# Mutating a minibinder against an anti-sigma factor antagonist

Target, an anti-sigma factor antagonist from an Aeromonadales bacterium: MGISVNISGDKKTATIKVNGRFDFSLHNEFRKSYKDVDMTSGQYLVDLSGTDYLDSSALGMLLLLKEQADSQSCSVKLTGFTDEIKEILVIASFDKIFTLG

Starting minibinder, 92 residues: MSKSSSSFEKRIKIEEKLSKKFEEAVEKFEKSGKLNKKEIEELEKLQEELEEQLKELQEKIMNGEEEYLDIFMDLIDMLQIVARILREAKSQ

Folding the sequences together gives this model.
Amino acid sequence: MGISVNISGDKKTATIKVNGRFDFSLHNEFRKSYKDVDMTSGQYLVDLSGTDYLDSSALGMLLLLKEQADSQSCSVKLTGFTDEIKEILVIASFDKIFTLG
Amino acid sequence: MSKSSSSFEKRIKIEEKLSKKFEEAVEKFEKSGKLNKKEIEELEKLQEELEEQLKELQEKIMNGEEEYLDIFMDLIDMLQIVARILREAKSQ
């Protein structure tokens, strides 16, 4: 339920898993999952396999994560999404901003 | 007048213009379930305008200008509906 985060042992990958609806109700938890991550030249992996709903507020939250990742020279990869969620990501041109896997 | 304040006001005006076009298109489609060829072309143009504005807003937000988040969310919501209407209208 909600957000879980795991930092790899080498501190090169921060995995943020979203469980349940990815909407505005998760904005505080999502921000907290990454705001204090101290990582350089690594990867944020956003695991969407636990969610079947994503709205425009979630897209905004992902852009804020991208801003922090860029400041850290980190990449952001989105994974595990349904076909329905992929359609939303592509409509927002997130395939050109994020790595979709 | 700060540069970001002037740019934000321009974005609000652009969003208002696009929102009016959007509301007109939605009302027409909901009334009849159909769009003629000219109306489809107009909606495709609106889709392109929304996509262009979203690209610019994404860049501002990723550069820390979070005041654009509400406008971004509004335009995304419009674009999703526009895309759905175009799919439905073209499938007829």

The target's site is helical. Leu59, Gly60, Leu63, Leu64, Ile88, Ile91, Ala92, Phe94 and Ile97 form a nonpolar surface, accompanied by polar Ser56 and Ser57 and charged Arg31, Lys66, Glu67 and Glu87. The binder meets it with helices 2 and 3 and the loop between them.

All structures and binding effects here are computed, not measured. Each round mutates the reference, the best design so far, beginning with the starting sequence.

## Round 1: M62I

Problem: What does M62I, a branched replacement in helix 2, do?

Solution: It is computed to be neutral and is not kept. Isoleucine reaches target Leu63, Lys66 and Ile97 just as methionine does, though binder Gln80 loses touch with target Ile91.

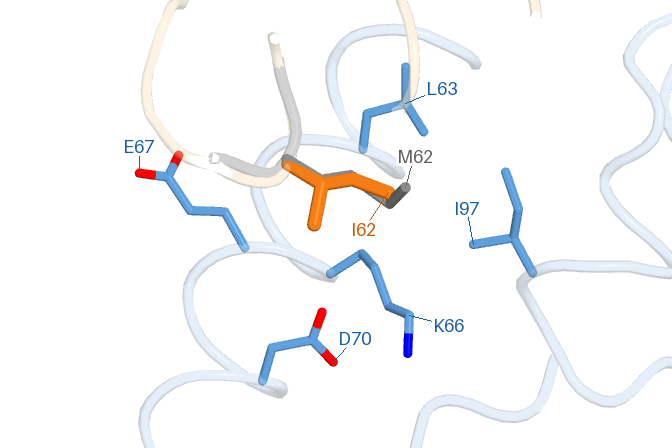
M62I, with the old side chain gray, the new one orange, and target residues including Leu63, Lys66 and Ile97 blue. In every panel, a dashed line is a polar contact in that particular model; the text follows the consensus of the predictions, so the two can differ.

## Round 2: R87K

Problem: R87K exchanges one positive residue for another in helix 3. Does it matter?

Solution: The computed effect is neutral, so the reference stays. Arginine's salt bridge to target Glu87 disappears and lysine finds no lasting partner, suggesting that this bridge contributes little.

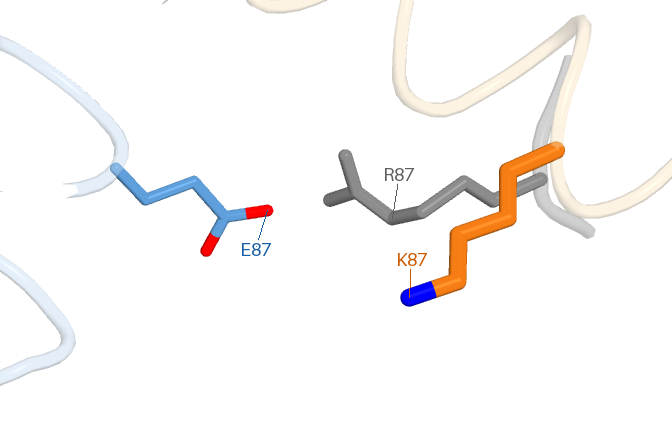
R87K beside target Glu87.

## Round 3: Q58L

Problem: How does Q58L, a nonpolar replacement in helix 2, fare?

Solution: It is computed to be strongly unfavorable and is dropped. Glutamine lies against target Leu63 and Ile97 and hydrogen-bonds to the backbone of target Ala92. The leucine variant cannot be placed reliably, so a need for polarity here is only an inference.

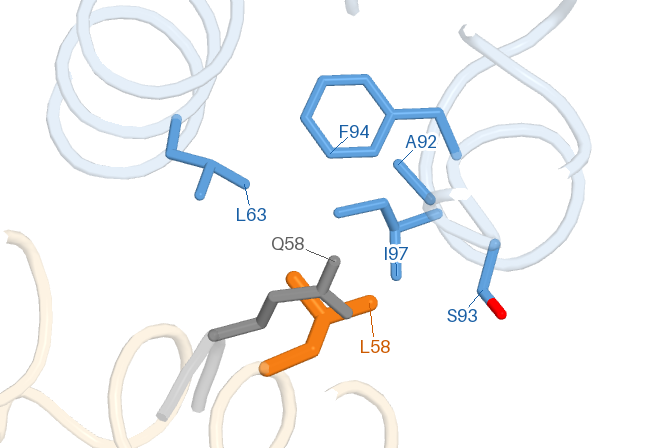
Q58L near target Leu63, Ala92 and Ile97.

## Round 4: I76M

Problem: I76M puts a longer, unbranched side chain in helix 3. What follows?

Solution: The mutation is computed to be favorable and enters the reference. Methionine keeps isoleucine's contacts with target Ser56, Leu59 and Ala92 and adds Ile91, which binder Gln80 stops touching. Its flexible chain may fit this mostly nonpolar patch better.

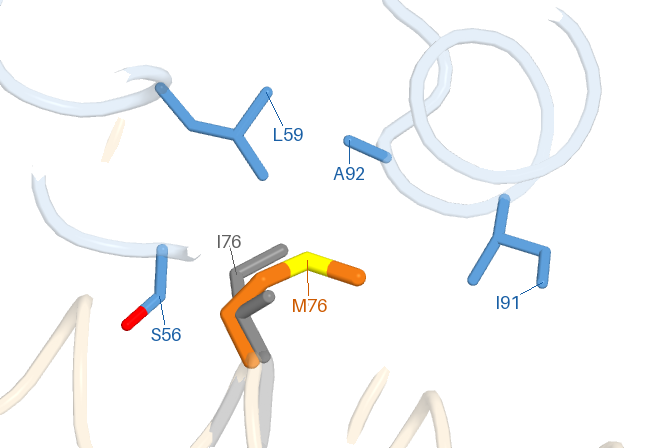
I76M among target Ser56, Leu59, Ile91 and Ala92.

## Round 5: Q58K and M73Y

Problem: What happens when Q58K in helix 2 accompanies M73Y in helix 3?

Solution: The pair is computed to be strongly unfavorable and is discarded. Binder Lys58 retains target Leu63 but loses Ile97 and the Ala92 hydrogen bond. Binder Tyr73 keeps target Ser57 and trades Ser56 for Phe24, His27, Gly60 and Met61. Wider contact evidently need not help, though neither mutation can be blamed alone.

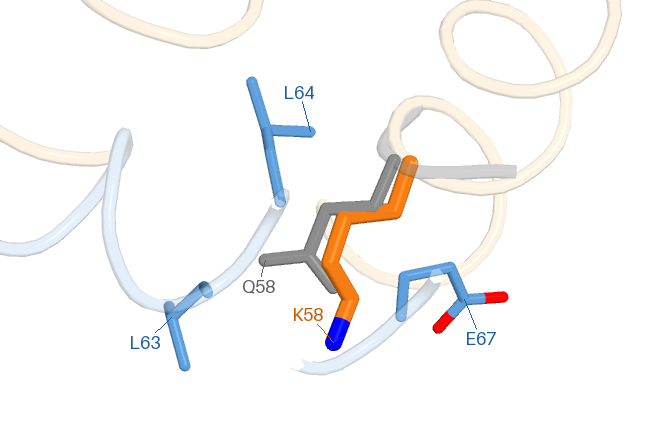
Q58K near target Leu63, Leu64 and Glu67, with the old binder laid onto the new pose.

## Round 6: M62I

Problem: How does M62I behave now that the binder carries Met76?

Solution: Again it is computed to be neutral, and binder Met62 stays. Isoleucine holds target Leu63 and Lys66 but lets go of Ile97, a contact that seems dispensable at this position.

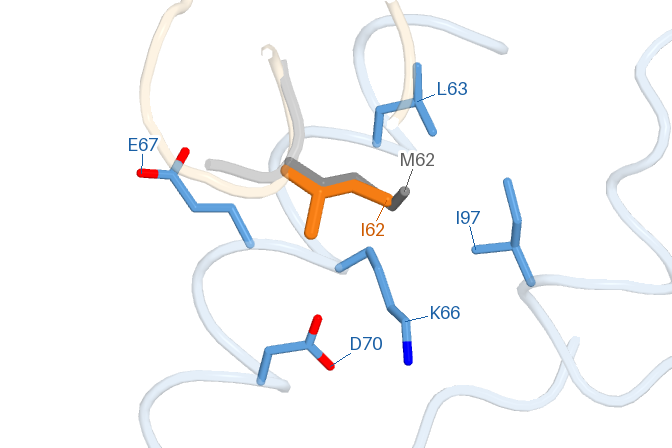
M62I beside target Leu63, Lys66 and Ile97.

## Round 7: F72L

Problem: F72L removes an aromatic ring from helix 3. What is the effect?

Solution: The change is computed to be neutral and is not adopted. Leucine keeps target Leu63 but loses Leu59, and binder Met76 loses target Ser56 and Ile91. Gains elsewhere may compensate: binder Ile61 meets target Leu64, while binder Gln80 touches target Ile91 and hydrogen-bonds to the backbone of Ile88.

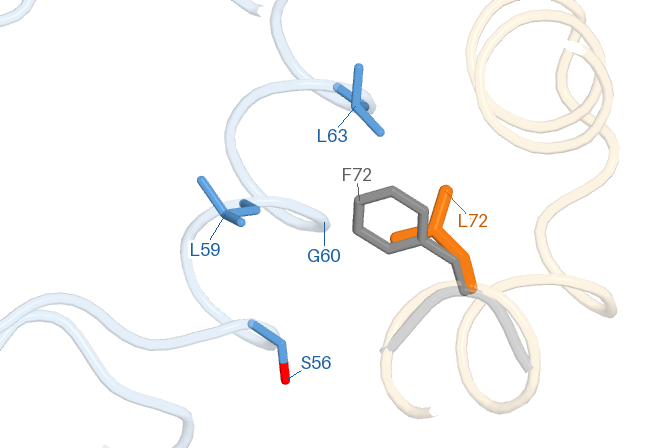
F72L near target Leu59, Gly60 and Leu63.

## Round 8: L69A and R87G

Problem: What comes of trimming helix 3 side chains with L69A and R87G?

Solution: The computed result is strongly unfavorable, and the reference stands. No dependable complex emerges. Binder Leu69 normally covers target Gly60 and Leu64, and binder Arg87 pairs with target Glu87. Since round 2 loses that bridge harmlessly, reduced packing or glycine's loosening of the helix is the likelier cause.

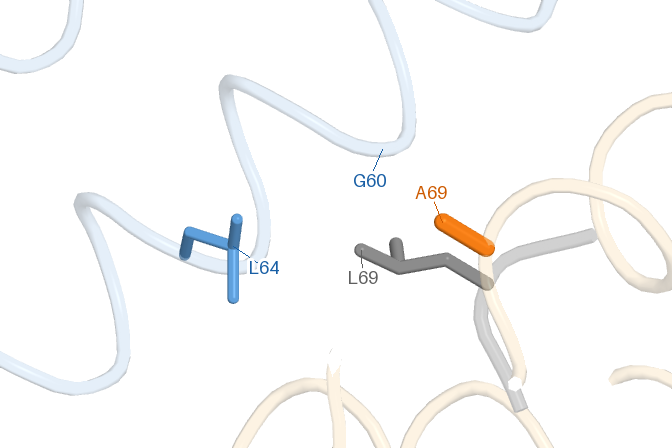
L69A beside target Gly60 and Leu64.

## Round 9: E66H and F72P

Problem: How does the design respond to E66H and F72P in helix 3?

Solution: Together they are computed to be strongly unfavorable, and neither is kept. In the reference, binder Glu66 forms a salt bridge with target Arg31, and binder Phe72 rests on target Leu59 and Leu63. The variant's placement is uncertain. Proline plausibly disrupts the helix, but losing the negative charge may also matter.

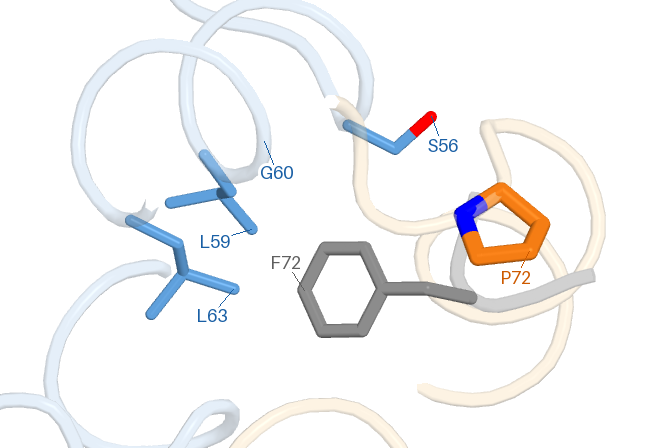
F72P laid onto the earlier pose, near target Leu59, Gly60 and Leu63.

## Round 10: G64K and E66K

Problem: G64K and E66K add positive charge to the loop and helix 3. What results?

Solution: This combination is computed to be strongly unfavorable and is set aside. Binder Lys64 forms a salt bridge with target Glu67, which glycine only grazes. Binder Lys66 keeps target Leu64 but loses the Arg31 bridge. That loss, or the removal of a flexible loop glycine, may outweigh the new pairing.

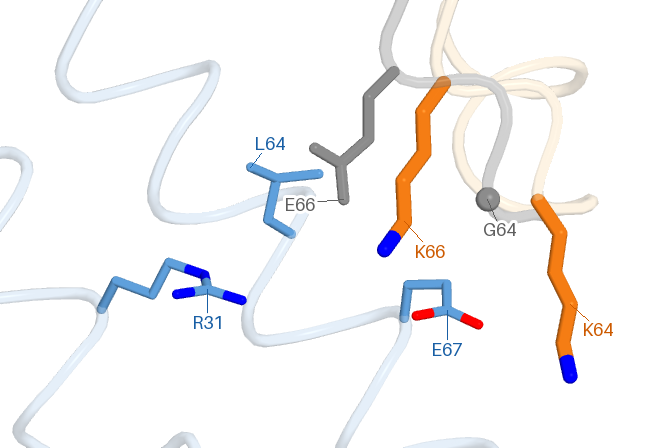
G64K and E66K with target Arg31, Leu64 and Glu67.

## Round 11: Q58F

Problem: What does an aromatic ring, introduced by Q58F, do in helix 2?

Solution: It is computed to be strongly unfavorable, leaving the reference unchanged. Glutamine's contacts with target Leu63, Ala92 and Ile97 give way to a complex too uncertain to interpret. As with leucine, a hydrophobic residue seems unsuitable despite these nonpolar neighbors.

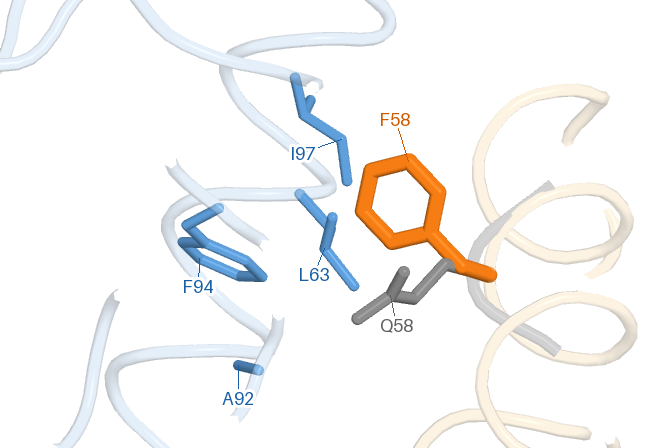
Q58F laid onto the earlier pose, near target Leu63, Ala92, Phe94 and Ile97.

## Round 12: L43M and Q58E

Problem: How do L43M and Q58E, both in helix 2, fare?

Solution: They are computed to be favorable, and both join the reference. Binder position 43 has no stable target contact before or after. Binder Glu58 keeps target Leu63 but loses Ile97 and the Ala92 hydrogen bond, so that bond appears inessential.

Elsewhere, binder Gln80 gains a hydrogen bond to the backbone of target Ile88, and binder Gln80 and Ala83 replace Met76 against target Ile91. This rearrangement may explain the gain, which cannot be assigned to either mutation.

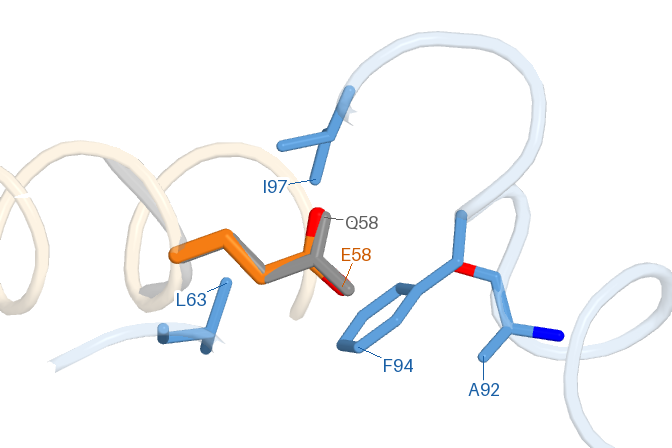
Q58E near target Leu63, Ala92, Phe94 and Ile97.

## Round 13: M62I and M73Y

Problem: What if M62I in helix 2 is paired with M73Y in helix 3?

Solution: The pairing is computed to be unfavorable and is dropped. Binder position 62 still touches target Leu63, Lys66 and Ile97, and position 73 still touches target Ser56 and Ser57, so contacts offer no explanation. The earlier neutrality of M62I casts suspicion on the bulky tyrosine, without proof.

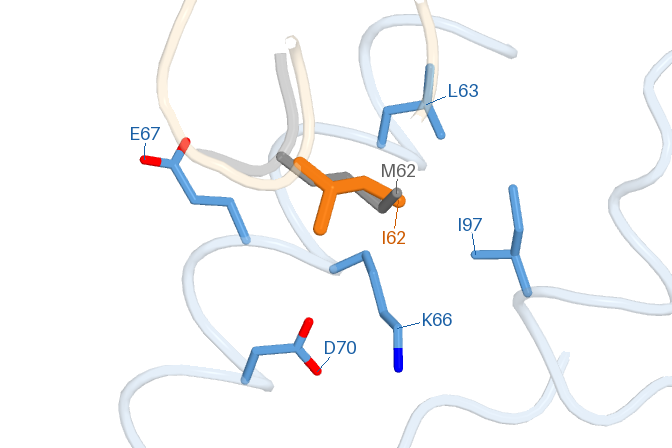
M62I with target Leu63, Lys66 and Ile97.

## Round 14: M76I and L79I

Problem: M76I and L79I place beta-branched residues in helix 3. What happens?

Solution: The computed effect is unfavorable, so neither is retained. Binder position 76 keeps target Ser56, Leu59 and Ala92, and position 79 keeps target Ile91. Although binder Leu54 gains target Ala92, binder Gln80 and Ala83 lose target Ile88 and Ile91, respectively. Branching near the backbone may shift how the helix sits.

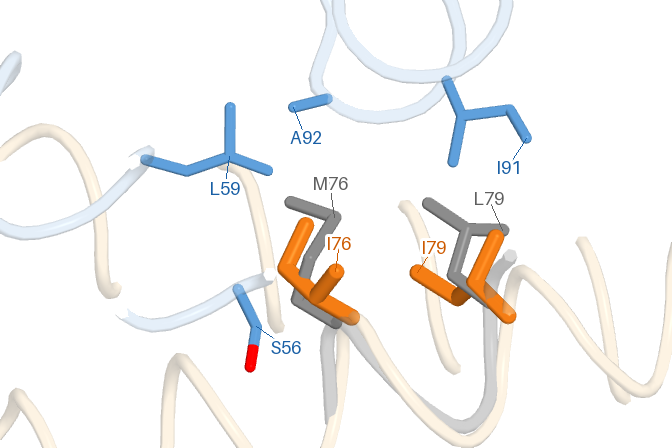
M76I and L79I among target Ser56, Leu59, Ile91 and Ala92.

## Round 15: Q92N

Problem: What does Q92N do at the binder's C-terminus?

Solution: It is computed to be neutral and is not carried forward. Neither amide side chain makes lasting contact with the target, which probably explains the indifference.

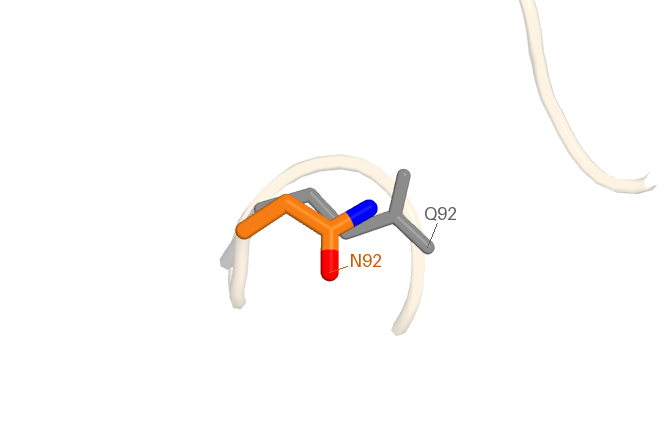
Q92N, with no target residue close enough to draw.

## Round 16: E51Q and E88I

Problem: E51Q in helix 2 and E88I in helix 3 remove negative charges. What follows?

Solution: The mutations are computed to be unfavorable and are discarded. Neither glutamate steadily contacts the target, and of the replacements only Gln51 brushes target Ile91. Binder Gln80, however, loses its hydrogen bond to target Ile88 and its packing against Ile91, suggesting an indirect effect.

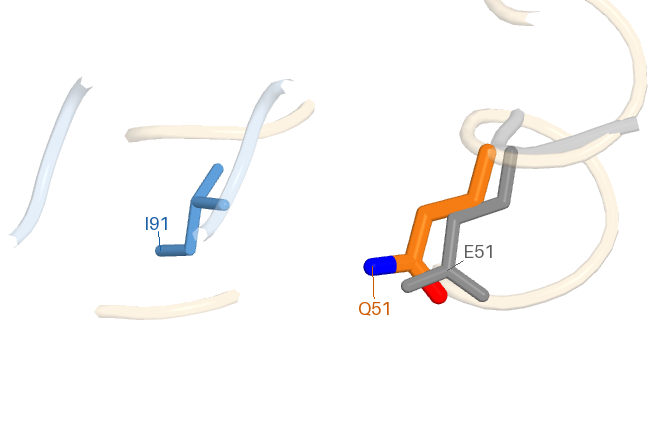
E51Q near target Ile91.

## Round 17: M76D

Problem: How does M76D, a short acidic replacement in helix 3, fare?

Solution: It is computed to be strongly unfavorable, and methionine stays. The variant has no trustworthy docked arrangement. Aspartate probably cannot replace methionine's packing against target Ser56, Leu59 and Ala92, and burying its charge there would be costly.

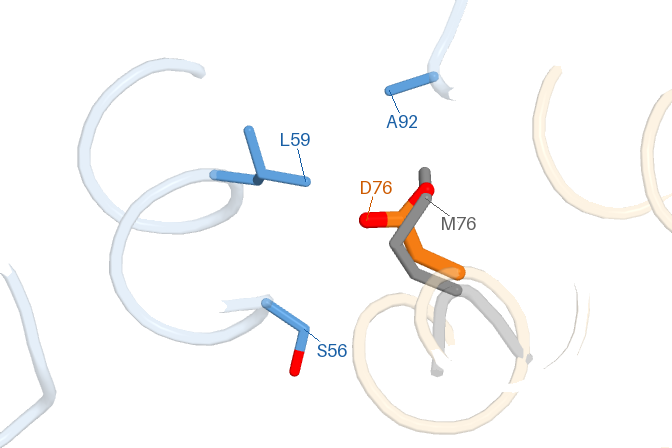
M76D laid onto the earlier pose, beside target Ser56, Leu59 and Ala92.

## Round 18: I61P and E66Q

Problem: What results from I61P in helix 2 with E66Q in helix 3?

Solution: The pair is computed to be strongly unfavorable, and the reference holds. Binder Ile61 ordinarily touches target Leu63, while binder Glu66 bridges to target Arg31. The variant cannot be positioned with confidence. Proline may distort helix 2 and glutamine cannot form a salt bridge, but their effects are not separated.

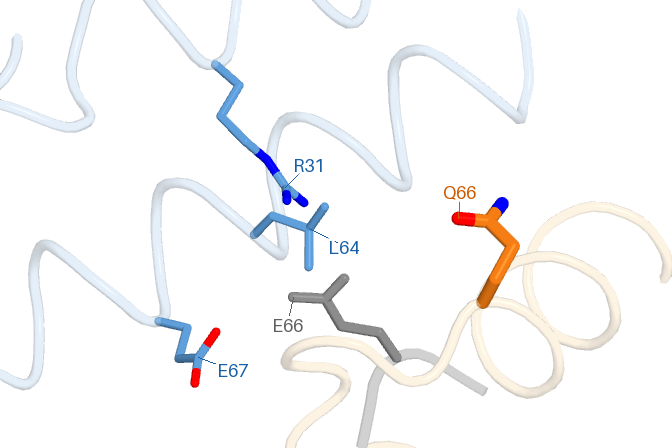
E66Q laid onto the earlier pose, near target Arg31, Leu64 and Glu67.

## The resulting design

The best design overall carries L43M, Q58E and I76M. Together they are computed to be favorable relative to the start, and the interface is predicted with confidence.

Final sequence: MSKSSSSFEKRIKIEEKLSKKFEEAVEKFEKSGKLNKKEIEEMEKLQEELEEQLKELEEKIMNGEEEYLDIFMDLMDMLQIVARILREAKSQ

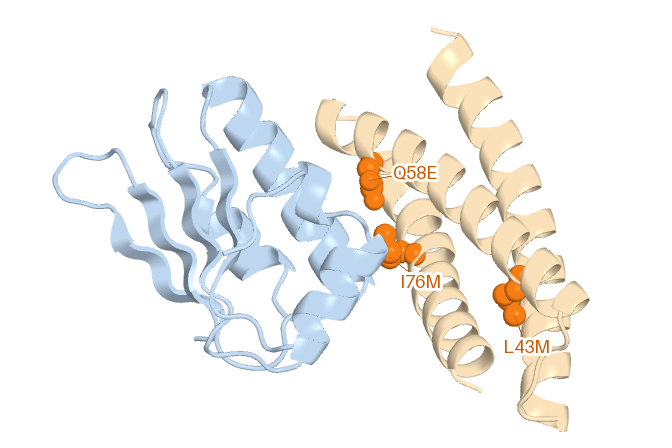
The whole final complex, with the target pale blue, the binder pale orange and the side chains changed by L43M, Q58E and I76M as orange spheres.

## What this target wants from a binder

The predictions favor hydrophobic side chains on intact helices. Binder Ile61, Met62, Leu69 and Phe72 cover the surface around target Gly60 and Leu63, while binder Met76, Leu79 and Ala83 extend the packing to target Ile91 and Ala92. Methionine is preferred at binder position 76, whereas 62 tolerates isoleucine and 72 tolerates leucine.

Around this core, the favored design has Glu58, tested only alongside Met43. Binder Glu66 pairs with target Arg31, binder Asp77 hydrogen-bonds to target Ser56, and binder Gln80 bonds to the backbone of target Ile88. The salt bridge from binder Arg87 appears optional.

The predictions argue against leucine or phenylalanine at binder position 58 and aspartate at 76. Less certainly, because these come in pairs, they discourage proline or glycine within helices, lysine at 58 or around the loop, tyrosine at 73, shrinking Leu69 and removing the charge of Glu66.